The target was chromophore lyase CpcS/CpeS 3 from Trichodesmium erythraeum.

Target sequence: MDIEEFVERSIGCWRSQRSGHSLALSHFEEVRSTIDIVDLPKTDHEVKNLCDSSGVDIENAVSPFKMSWEGESDWDENEIIKGSCVLVPIPEDDNLKKGKLLRSQGYAETVSAVGEYYITEDDTFVLYTEYESAAAEEKIWFHTSNLRFRVSLIKTSDGNGVLTASFSSEIRS

Starting minibinder: MKITVEEFLELQIKVFKEYVNGDIDDEEMEKYIEELEEIVIEMDNKELYKVFKKFLNNVEKFKELR

Predicted complex (target, then binder):
């Protein structure tokens, strides 16, 4: 599987159940959400703006897409979690199995939130994003075309441990 | 066996992935769960033990979906 196939297989609507745990704060949260993933043409205004602001030639972009989500925490039924972002893969190899991932969210204060992705031989998408004091590692793999799993670890950059662990199942709706 | 919190979580992820992909069967999974439980108990980390208990629930949810 390459990045083009990964994005293609991701297109559609998903029901997500996420179990998140903050080990530092002794806090557990379950989030049920819907995720909507659509492809975008390279001519899209948000895609062009993201490439320009990142100093990346849009001709190097592959399979741009938009991810939108809406969900509720089991902790506070009145709290609605909504968001969207535009994502633009920038391959760095001939096989389209590794590169950069630009995203429209990730305006961390002074730190660029450009991710590094790779796809393993067993077809796992791995995304690593480094922030000033923390790093996020996320792994996504498909069990079937209609069921995929996501795991995420947020780690301290001082090597002192894991701040957050999450597990998600995502079922195509 | 002395491992870090990160190493335990990575091991838990690896075992889960192998199980859902069919690389290990139910009997092998039960043995891995017993080993993981022994490790997390020895680590004496209350929050990590809670994460492990949620992992077990996710394994049971997968069995219902397959």
């Amino acid at each position: 599987m390459d990045i083009e196939e990964f994005v293609e297989r991701s297109i559609g609507c998903w029901r997500s159940q996420r179990s998140g745990h903050s080990l530092a704060l002794s806090h557990f949260e379950e989030v049920r959400s819907t995720i909507d993933i659509v492809d975008l043409p390279k001519t899209d205004h948000e895609v062009k703006n993201l490439c320009d602001s990142s100093g990346v030639d849009i001709e190097n972009a592959v399979s741009p897409f938009k991810m939108s989500w809406e969900g509720e925490s089991d902790w506070d039924e009145n709290e609605i979690i909504k968001g969207s972002c535009v994502l633009v893969p920038i391959p760095e190899d001939d096989n389209l199995k590794k590169g950069k991932l630009l995203r429209s969210q990730g305006y961390a204060e002074t730190v660029s939130a450009v991710g590094e992705y790779y796809i393993t031989e067993d077809d796992t998408f791995v995304l690593y994003t480094e922030y000033e004091s923390a790093a996020a590692e996320e792994k996504i793999w498909f069990h079937t075309s209609n069921l995929r799993f996501r795991v995420s670890l947020i780690k301290t950059s001082d090597g002192n441990g894991v701040l957050t662990a999450s597990f998600s199942s995502e079922i195509r709706s | 066996m002395k491992i870090t919190v990160e190493e335990f979580l990575e091991l838990q992820i690896k075992v889960f992935k192998e199980y859902v992909n069919g690389d290990i069967d139910d009997e092998e999974m039960e043995k891995y769960i017993e080993e993981l439980e022994e490790i997390v108990i020895e680590m004496d980390n209350k929050e990590l033990y809670k994460v492990f208990k949620k992992f077990l629930n996710n394994v049971e949810k997968f069995k219902e979906l397959r």

All structures and binding changes described here were predicted by computation, not observed in experiments.

## Candidate 1: K53V+K61Q

With K53V+K61Q, both in the binder's third helix, predicted binding was stronger. Position 53 had no consistent target contact before or after, while Gln61 just grazed the target's Gln17. Each mutation removed a positive charge, but these sparse contacts did not explain the gain or show which one mattered. The pair became the template for the next candidate.

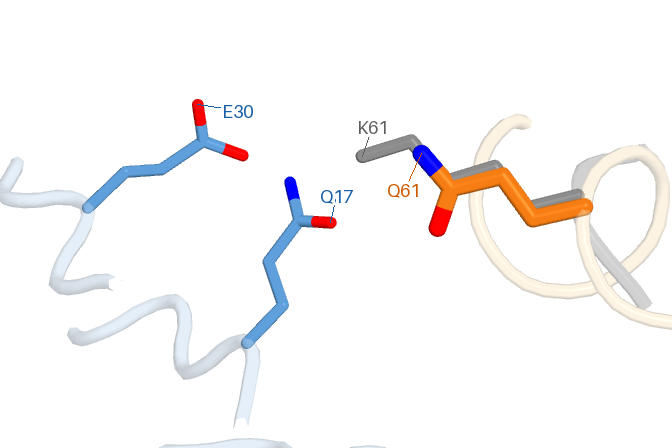
K61Q near the target's Gln17 and Glu30, with the old side chain gray, the new one orange and target residues blue. Here and below, any dashes link polar atoms that lie close in one sampled model; the text follows the consensus of the predictions, so the two can differ.

## Candidate 2: V51L+N58L

V51L+N58L, also in helix 3, left predicted affinity about the same. The binder shifted, and position 51 traded the target's His21 for Ala165. Where Asn58 had rested against the target's Phe167, leucine also reached Phe149, Ser168 and Ser169. Helix 1 both gained and lost contacts, so the rearrangement may have offset the added packing. Neither mutation was kept.

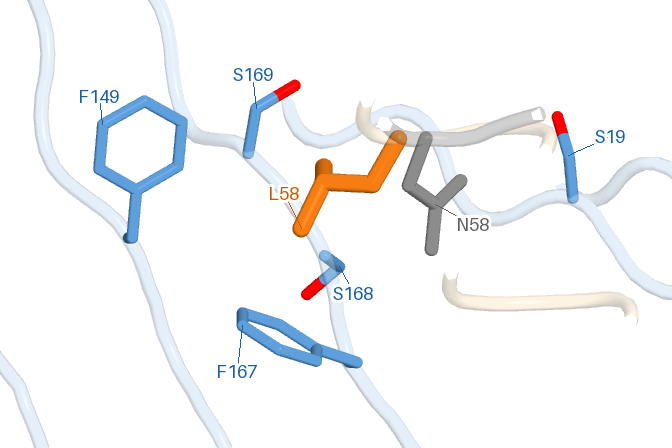
N58L among the target's Ser19, Phe149, Phe167, Ser168 and Ser169.

## Candidate 3: K50V

Computed binding went up with K50V. In helix 3, Lys50 had only brushed the target's His21, and valine found no lasting partner. The benefit may have come from the accompanying shift: the binder's Glu6, Ile13 and Val51 settled against the target's Leu153, Trp141 and Ala165, respectively, although other contacts disappeared, including a backbone hydrogen bond to the target's His143. K50V joined the template.

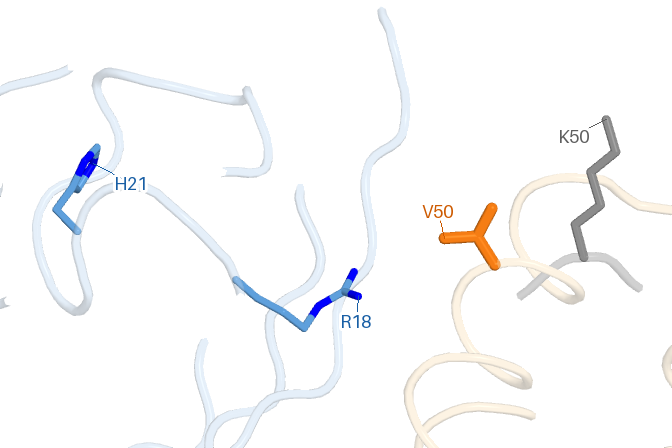
K50V with the target's Arg18 and His21.

## Candidate 4: F62Y

F62Y, late in helix 3, scored below the template and was dropped. Both rings lay against the target's His143, but tyrosine added a hydroxyl, which can be costly to bury without a partner. Elsewhere, the binder's Tyr49 gained packing on the target's Leu25 and Phe28 while its Val51 left the target's Ala165, so the cause need not have been local.

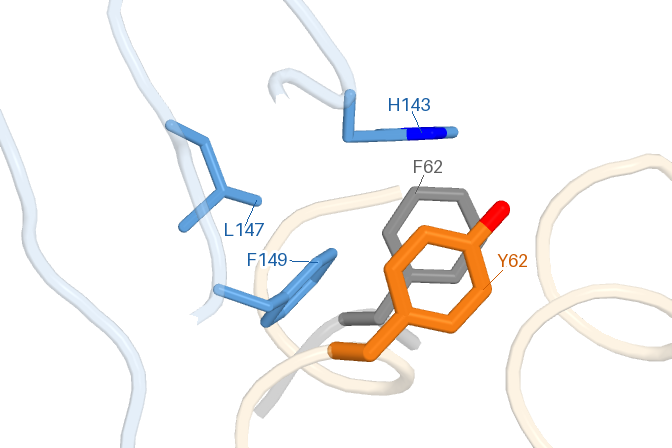
F62Y beside the target's His143, Leu147 and Phe149.

## Candidate 5: N58Y

Predicted affinity was much lower with N58Y. From helix 3, Asn58 now hydrogen-bonded to the target's backbone at Phe167 and Ser169. Tyrosine kept the Phe167 bond and added bonds to the target's Gln17 and Ser19, but lost those to Ser169. The binder also moved, giving up the packing gained in candidate 3. The larger ring may have made its contacts at the expense of the overall fit. Asn58 stayed.

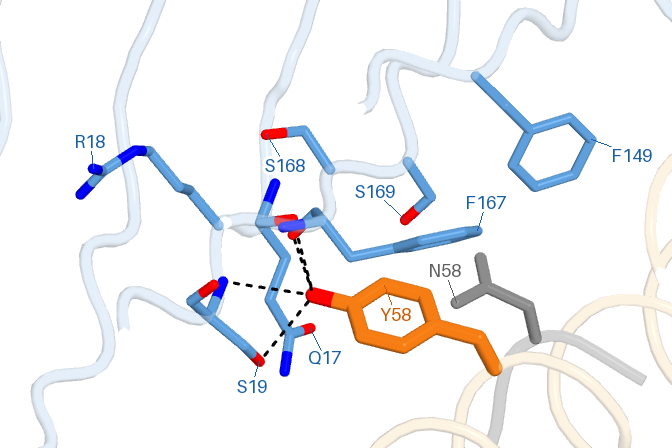
N58Y amid target residues including Gln17, Ser19, Phe167 and Ser169.

## Candidate 6: K17F

K17F, in helix 1, was expected to reduce affinity sharply and was discarded. Lys17 had formed a salt bridge with the target's Asp122, hydrogen-bonded to Thr124 and leaned on Trp141. Lysine suits such a site, with a greasy stem for the ring and a charged tip for the polar groups. Phenylalanine lacked that tip, and the binder could no longer be placed reliably.

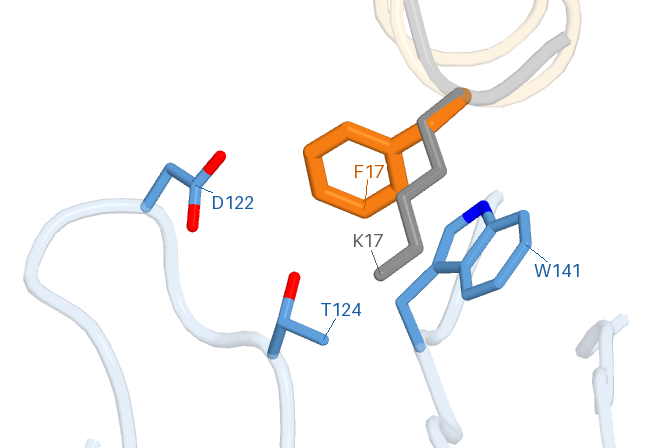
K17F with the target's Asp122, Thr124 and Trp141, the old binder overlaid on the new pose.

## Candidate 7: E47V

E47V, in helix 3, scored above the template. Glu47 had been lying against the target's Leu163; valine kept that contact and added Thr164. A compact nonpolar side chain was probably a better neighbor for leucine than a carboxylate, which prefers water. The mutation was carried forward.

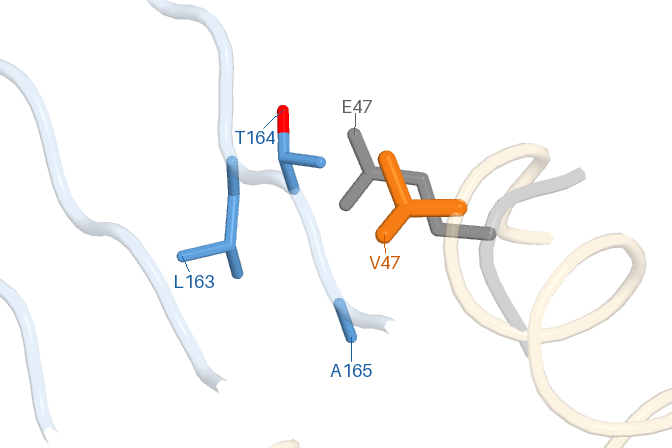
E47V alongside the target's Leu163, Thr164 and Ala165.

## Candidate 8: F62Y

On the updated template, F62Y made predicted binding much weaker. This time the ring left the target's His143 for Leu147. New contacts formed along helix 3, but the binder's Phe16 lost the target's Trp141, and its Val47 lost the target's Thr164. Both attempts suggested that the hydroxyl unsettled packing well beyond its own site, and Phe62 remained.

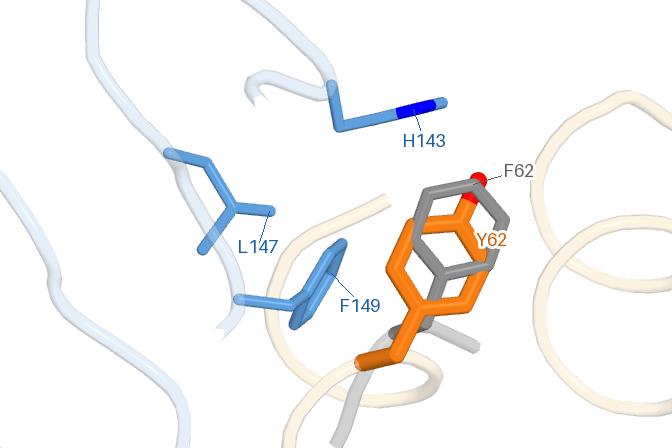
F62Y with the target's His143, Leu147 and Phe149.

## Candidate 9: E6L+V20R

Computed binding went down steeply with E6L+V20R, near opposite ends of helix 1, and no dependable pose emerged. Leucine could not replace Glu6's salt bridge to the target's Lys155. Arginine put a long, charged chain where Val20 had nestled against the target's His143 and Phe149. Either could have been responsible, and neither was kept.

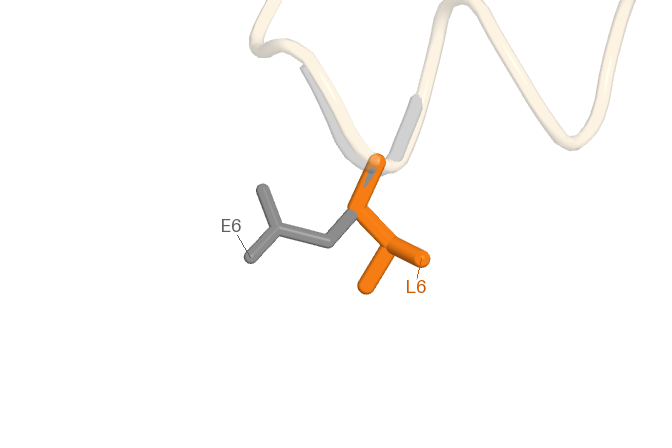
E6L, with the old binder overlaid on the new pose and no target residue near enough to draw.

## Candidate 10: K17Y+K54W

K17Y+K54W scored far below the template and was set aside. Tyrosine removed the charge that had paired with the target's Asp122, while tryptophan added bulk in helix 3, where Lys54 had lain against the target's Phe167. The resulting pose was uncertain, and this candidate could not separate the two effects.

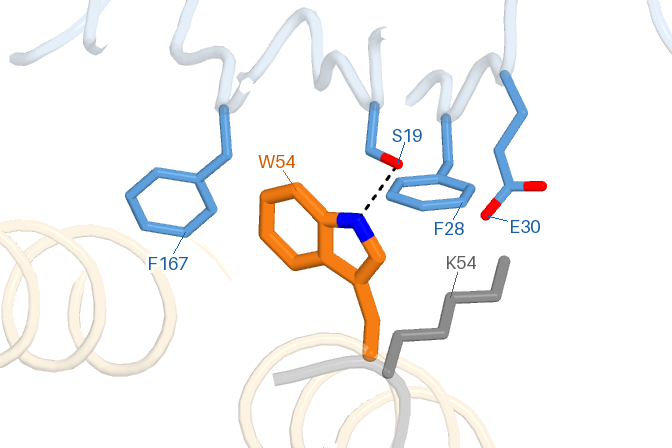
K54W with the target's Ser19, Phe28, Glu30 and Phe167, the old binder superimposed on the new pose.

## Candidate 11: K17W+F55L

For K17W+F55L, predicted affinity was far lower, with no trustworthy placement. Tryptophan could not supply Lys17's salt bridge, and leucine removed a helix 3 ring that had touched the target's Phe167. Given K17F, losing the lysine was a plausible cause, but the effect of F55L remained unknown. The template stood.

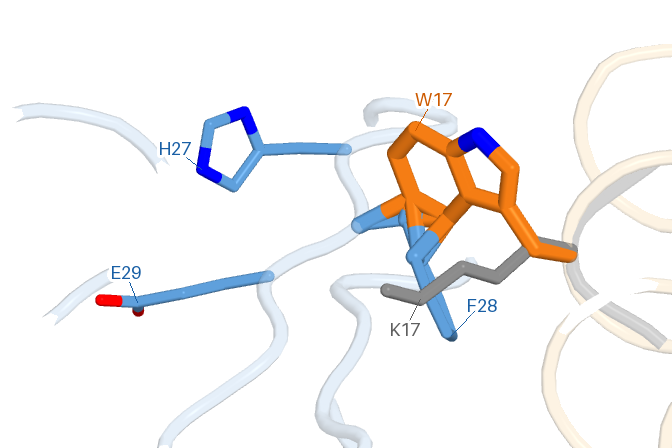
K17W with the target's His27, Phe28 and Glu29, the old binder laid over the new pose.

## Candidate 12: Q12R

Q12R, in helix 1, was expected to reduce affinity greatly and was not adopted. Gln12 had only skimmed the target's Phe167, yet arginine left the binder without a convincing pose. So faint a contact explained little, although a large charged group may have been hard to accommodate beside this nonpolar patch.

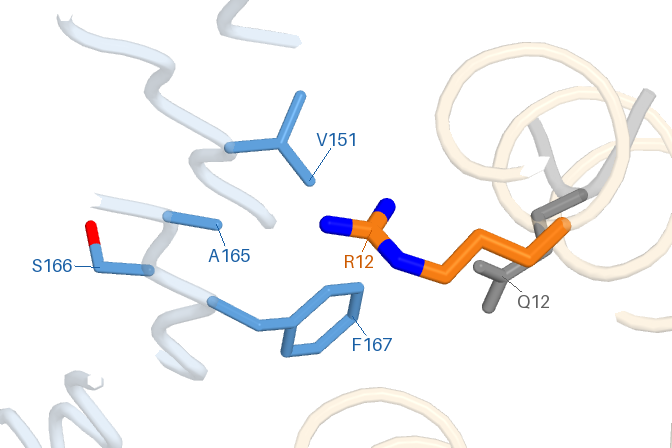
Q12R near the target's Val151, Ala165, Ser166 and Phe167.

## Candidate 13: K17Q

Predicted binding was far weaker with K17Q, and the binder's placement was again unreliable. Glutamine is flexible and can donate hydrogen bonds, but it is shorter than lysine and neutral. Aromatic bulk alone therefore could not explain the results here; the common thread appeared to be losing a positive charge that reached the target's Asp122. Lys17 was retained.

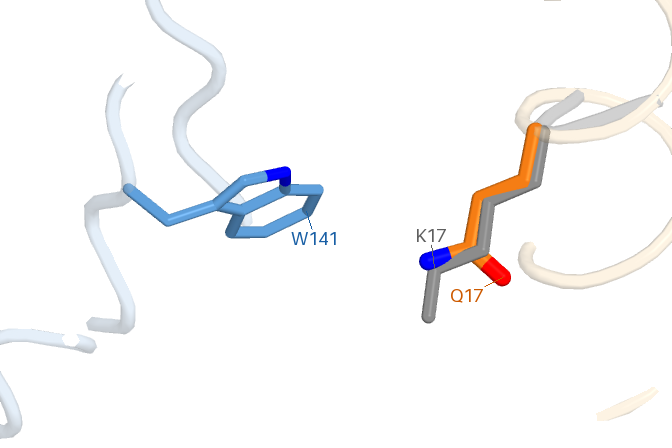
K17Q and the target's Trp141, with the old binder overlaid on the new pose.

## Candidate 14: N21S

N21S, toward the end of helix 1, scored about level with the template, which stayed unchanged. Asn21 had made glancing contact with the target's His143, and the shorter serine had no stable partner. Helix 3 picked up contacts with the target's Leu25 and Ser19, to no clear benefit. Asn21 seemed to contribute little.

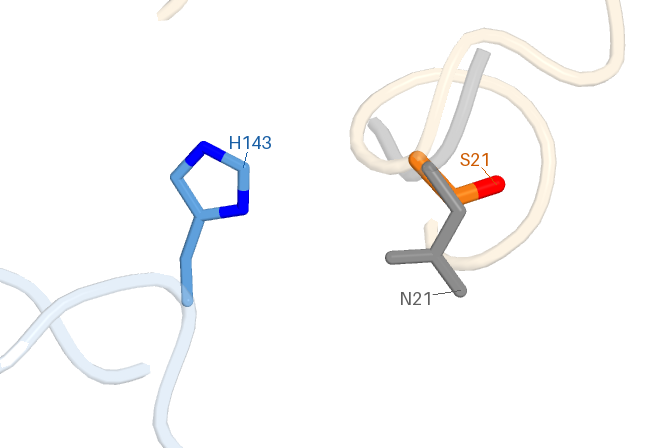
N21S near the target's His143.

## Candidate 15: K54W

K54W alone sent computed binding down sharply and was rejected. No pose was assigned with confidence, showing that this half of candidate 10 was disruptive even with Lys17 intact. Lysine's flexible chain had fitted against the target's Phe167, where a rigid indole may have been too large.

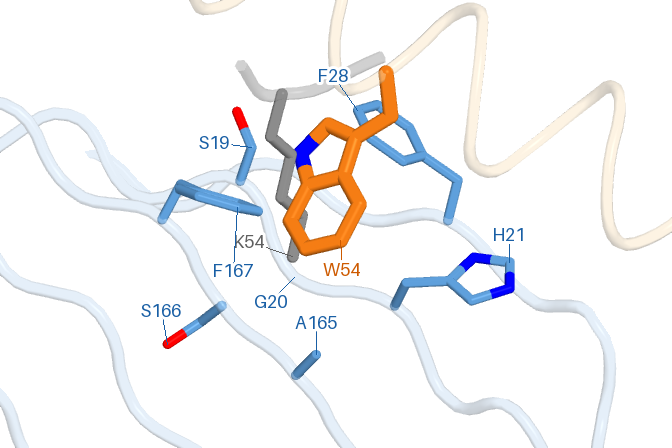
K54W among target residues including Ser19, His21, Phe28 and Phe167.

## Candidate 16: I13V

With I13V, in the middle of helix 1, predicted affinity was much lower. Valine, one carbon smaller, still touched the target's Trp141 and Val151, but perhaps filled the space less snugly. The binder's Glu10 also lost its salt bridge to the target's Lys139. Neither its escape from the target's like-charged Glu137 nor new helix 3 contacts compensated, and Ile13 stayed.

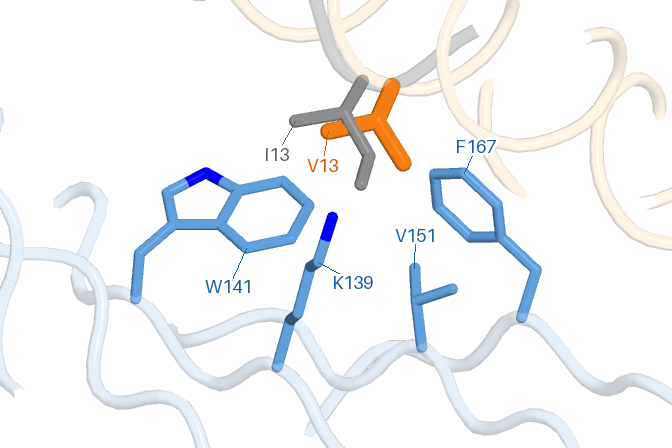
I13V with the target's Lys139, Trp141, Val151 and Phe167.

## The final design

The best design was candidate 7, carrying E47V+K50V+K53V+K61Q. It had a confidently modelled interface and far stronger predicted binding than the start.

Final sequence: MKITVEEFLELQIKVFKEYVNGDIDDEEMEKYIEELEEIVIEMDNKVLYVVFVKFLNNVEQFKELR

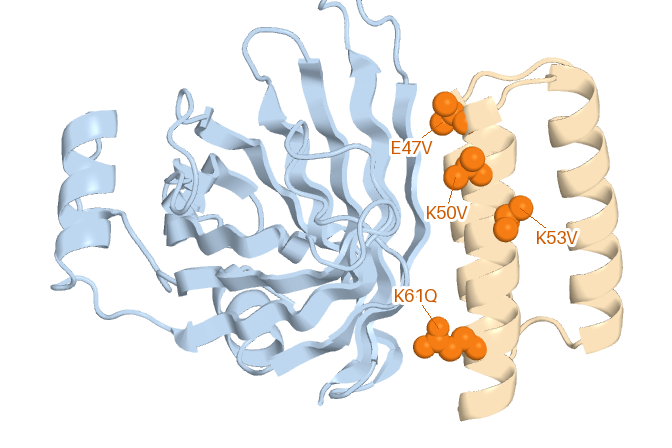
The final complex, with the target pale blue, the binder pale orange and side chains that differ from the start as orange spheres.

The predictions favored two helices covering the target's largely nonpolar strands. In helix 1, they preferred lysine at 17 for the target's Asp122, Thr124 and Trp141, and isoleucine at 13 for its Trp141 and Val151. The binder's Val5, Leu9, Phe16 and Val20 extended the hydrophobic face, while its Glu6 and Glu10 paired with target lysines.

In helix 3, they favored valine at 47, beside the target's Leu163, and valine over lysine at the peripheral position 50. The binder's flexible Lys54, aromatic Phe55 and hydrogen-bonding Asn58 surrounded the target's Phe167, though leucine at 58 was tolerated alongside V51L. Phenylalanine at 62 suited the target's His143.

The binder changes to avoid, by these predictions, were removing the charge at 17, trimming Ile13, placing large rings at 54 or 58, introducing arginine at 12 and adding a hydroxyl at 62.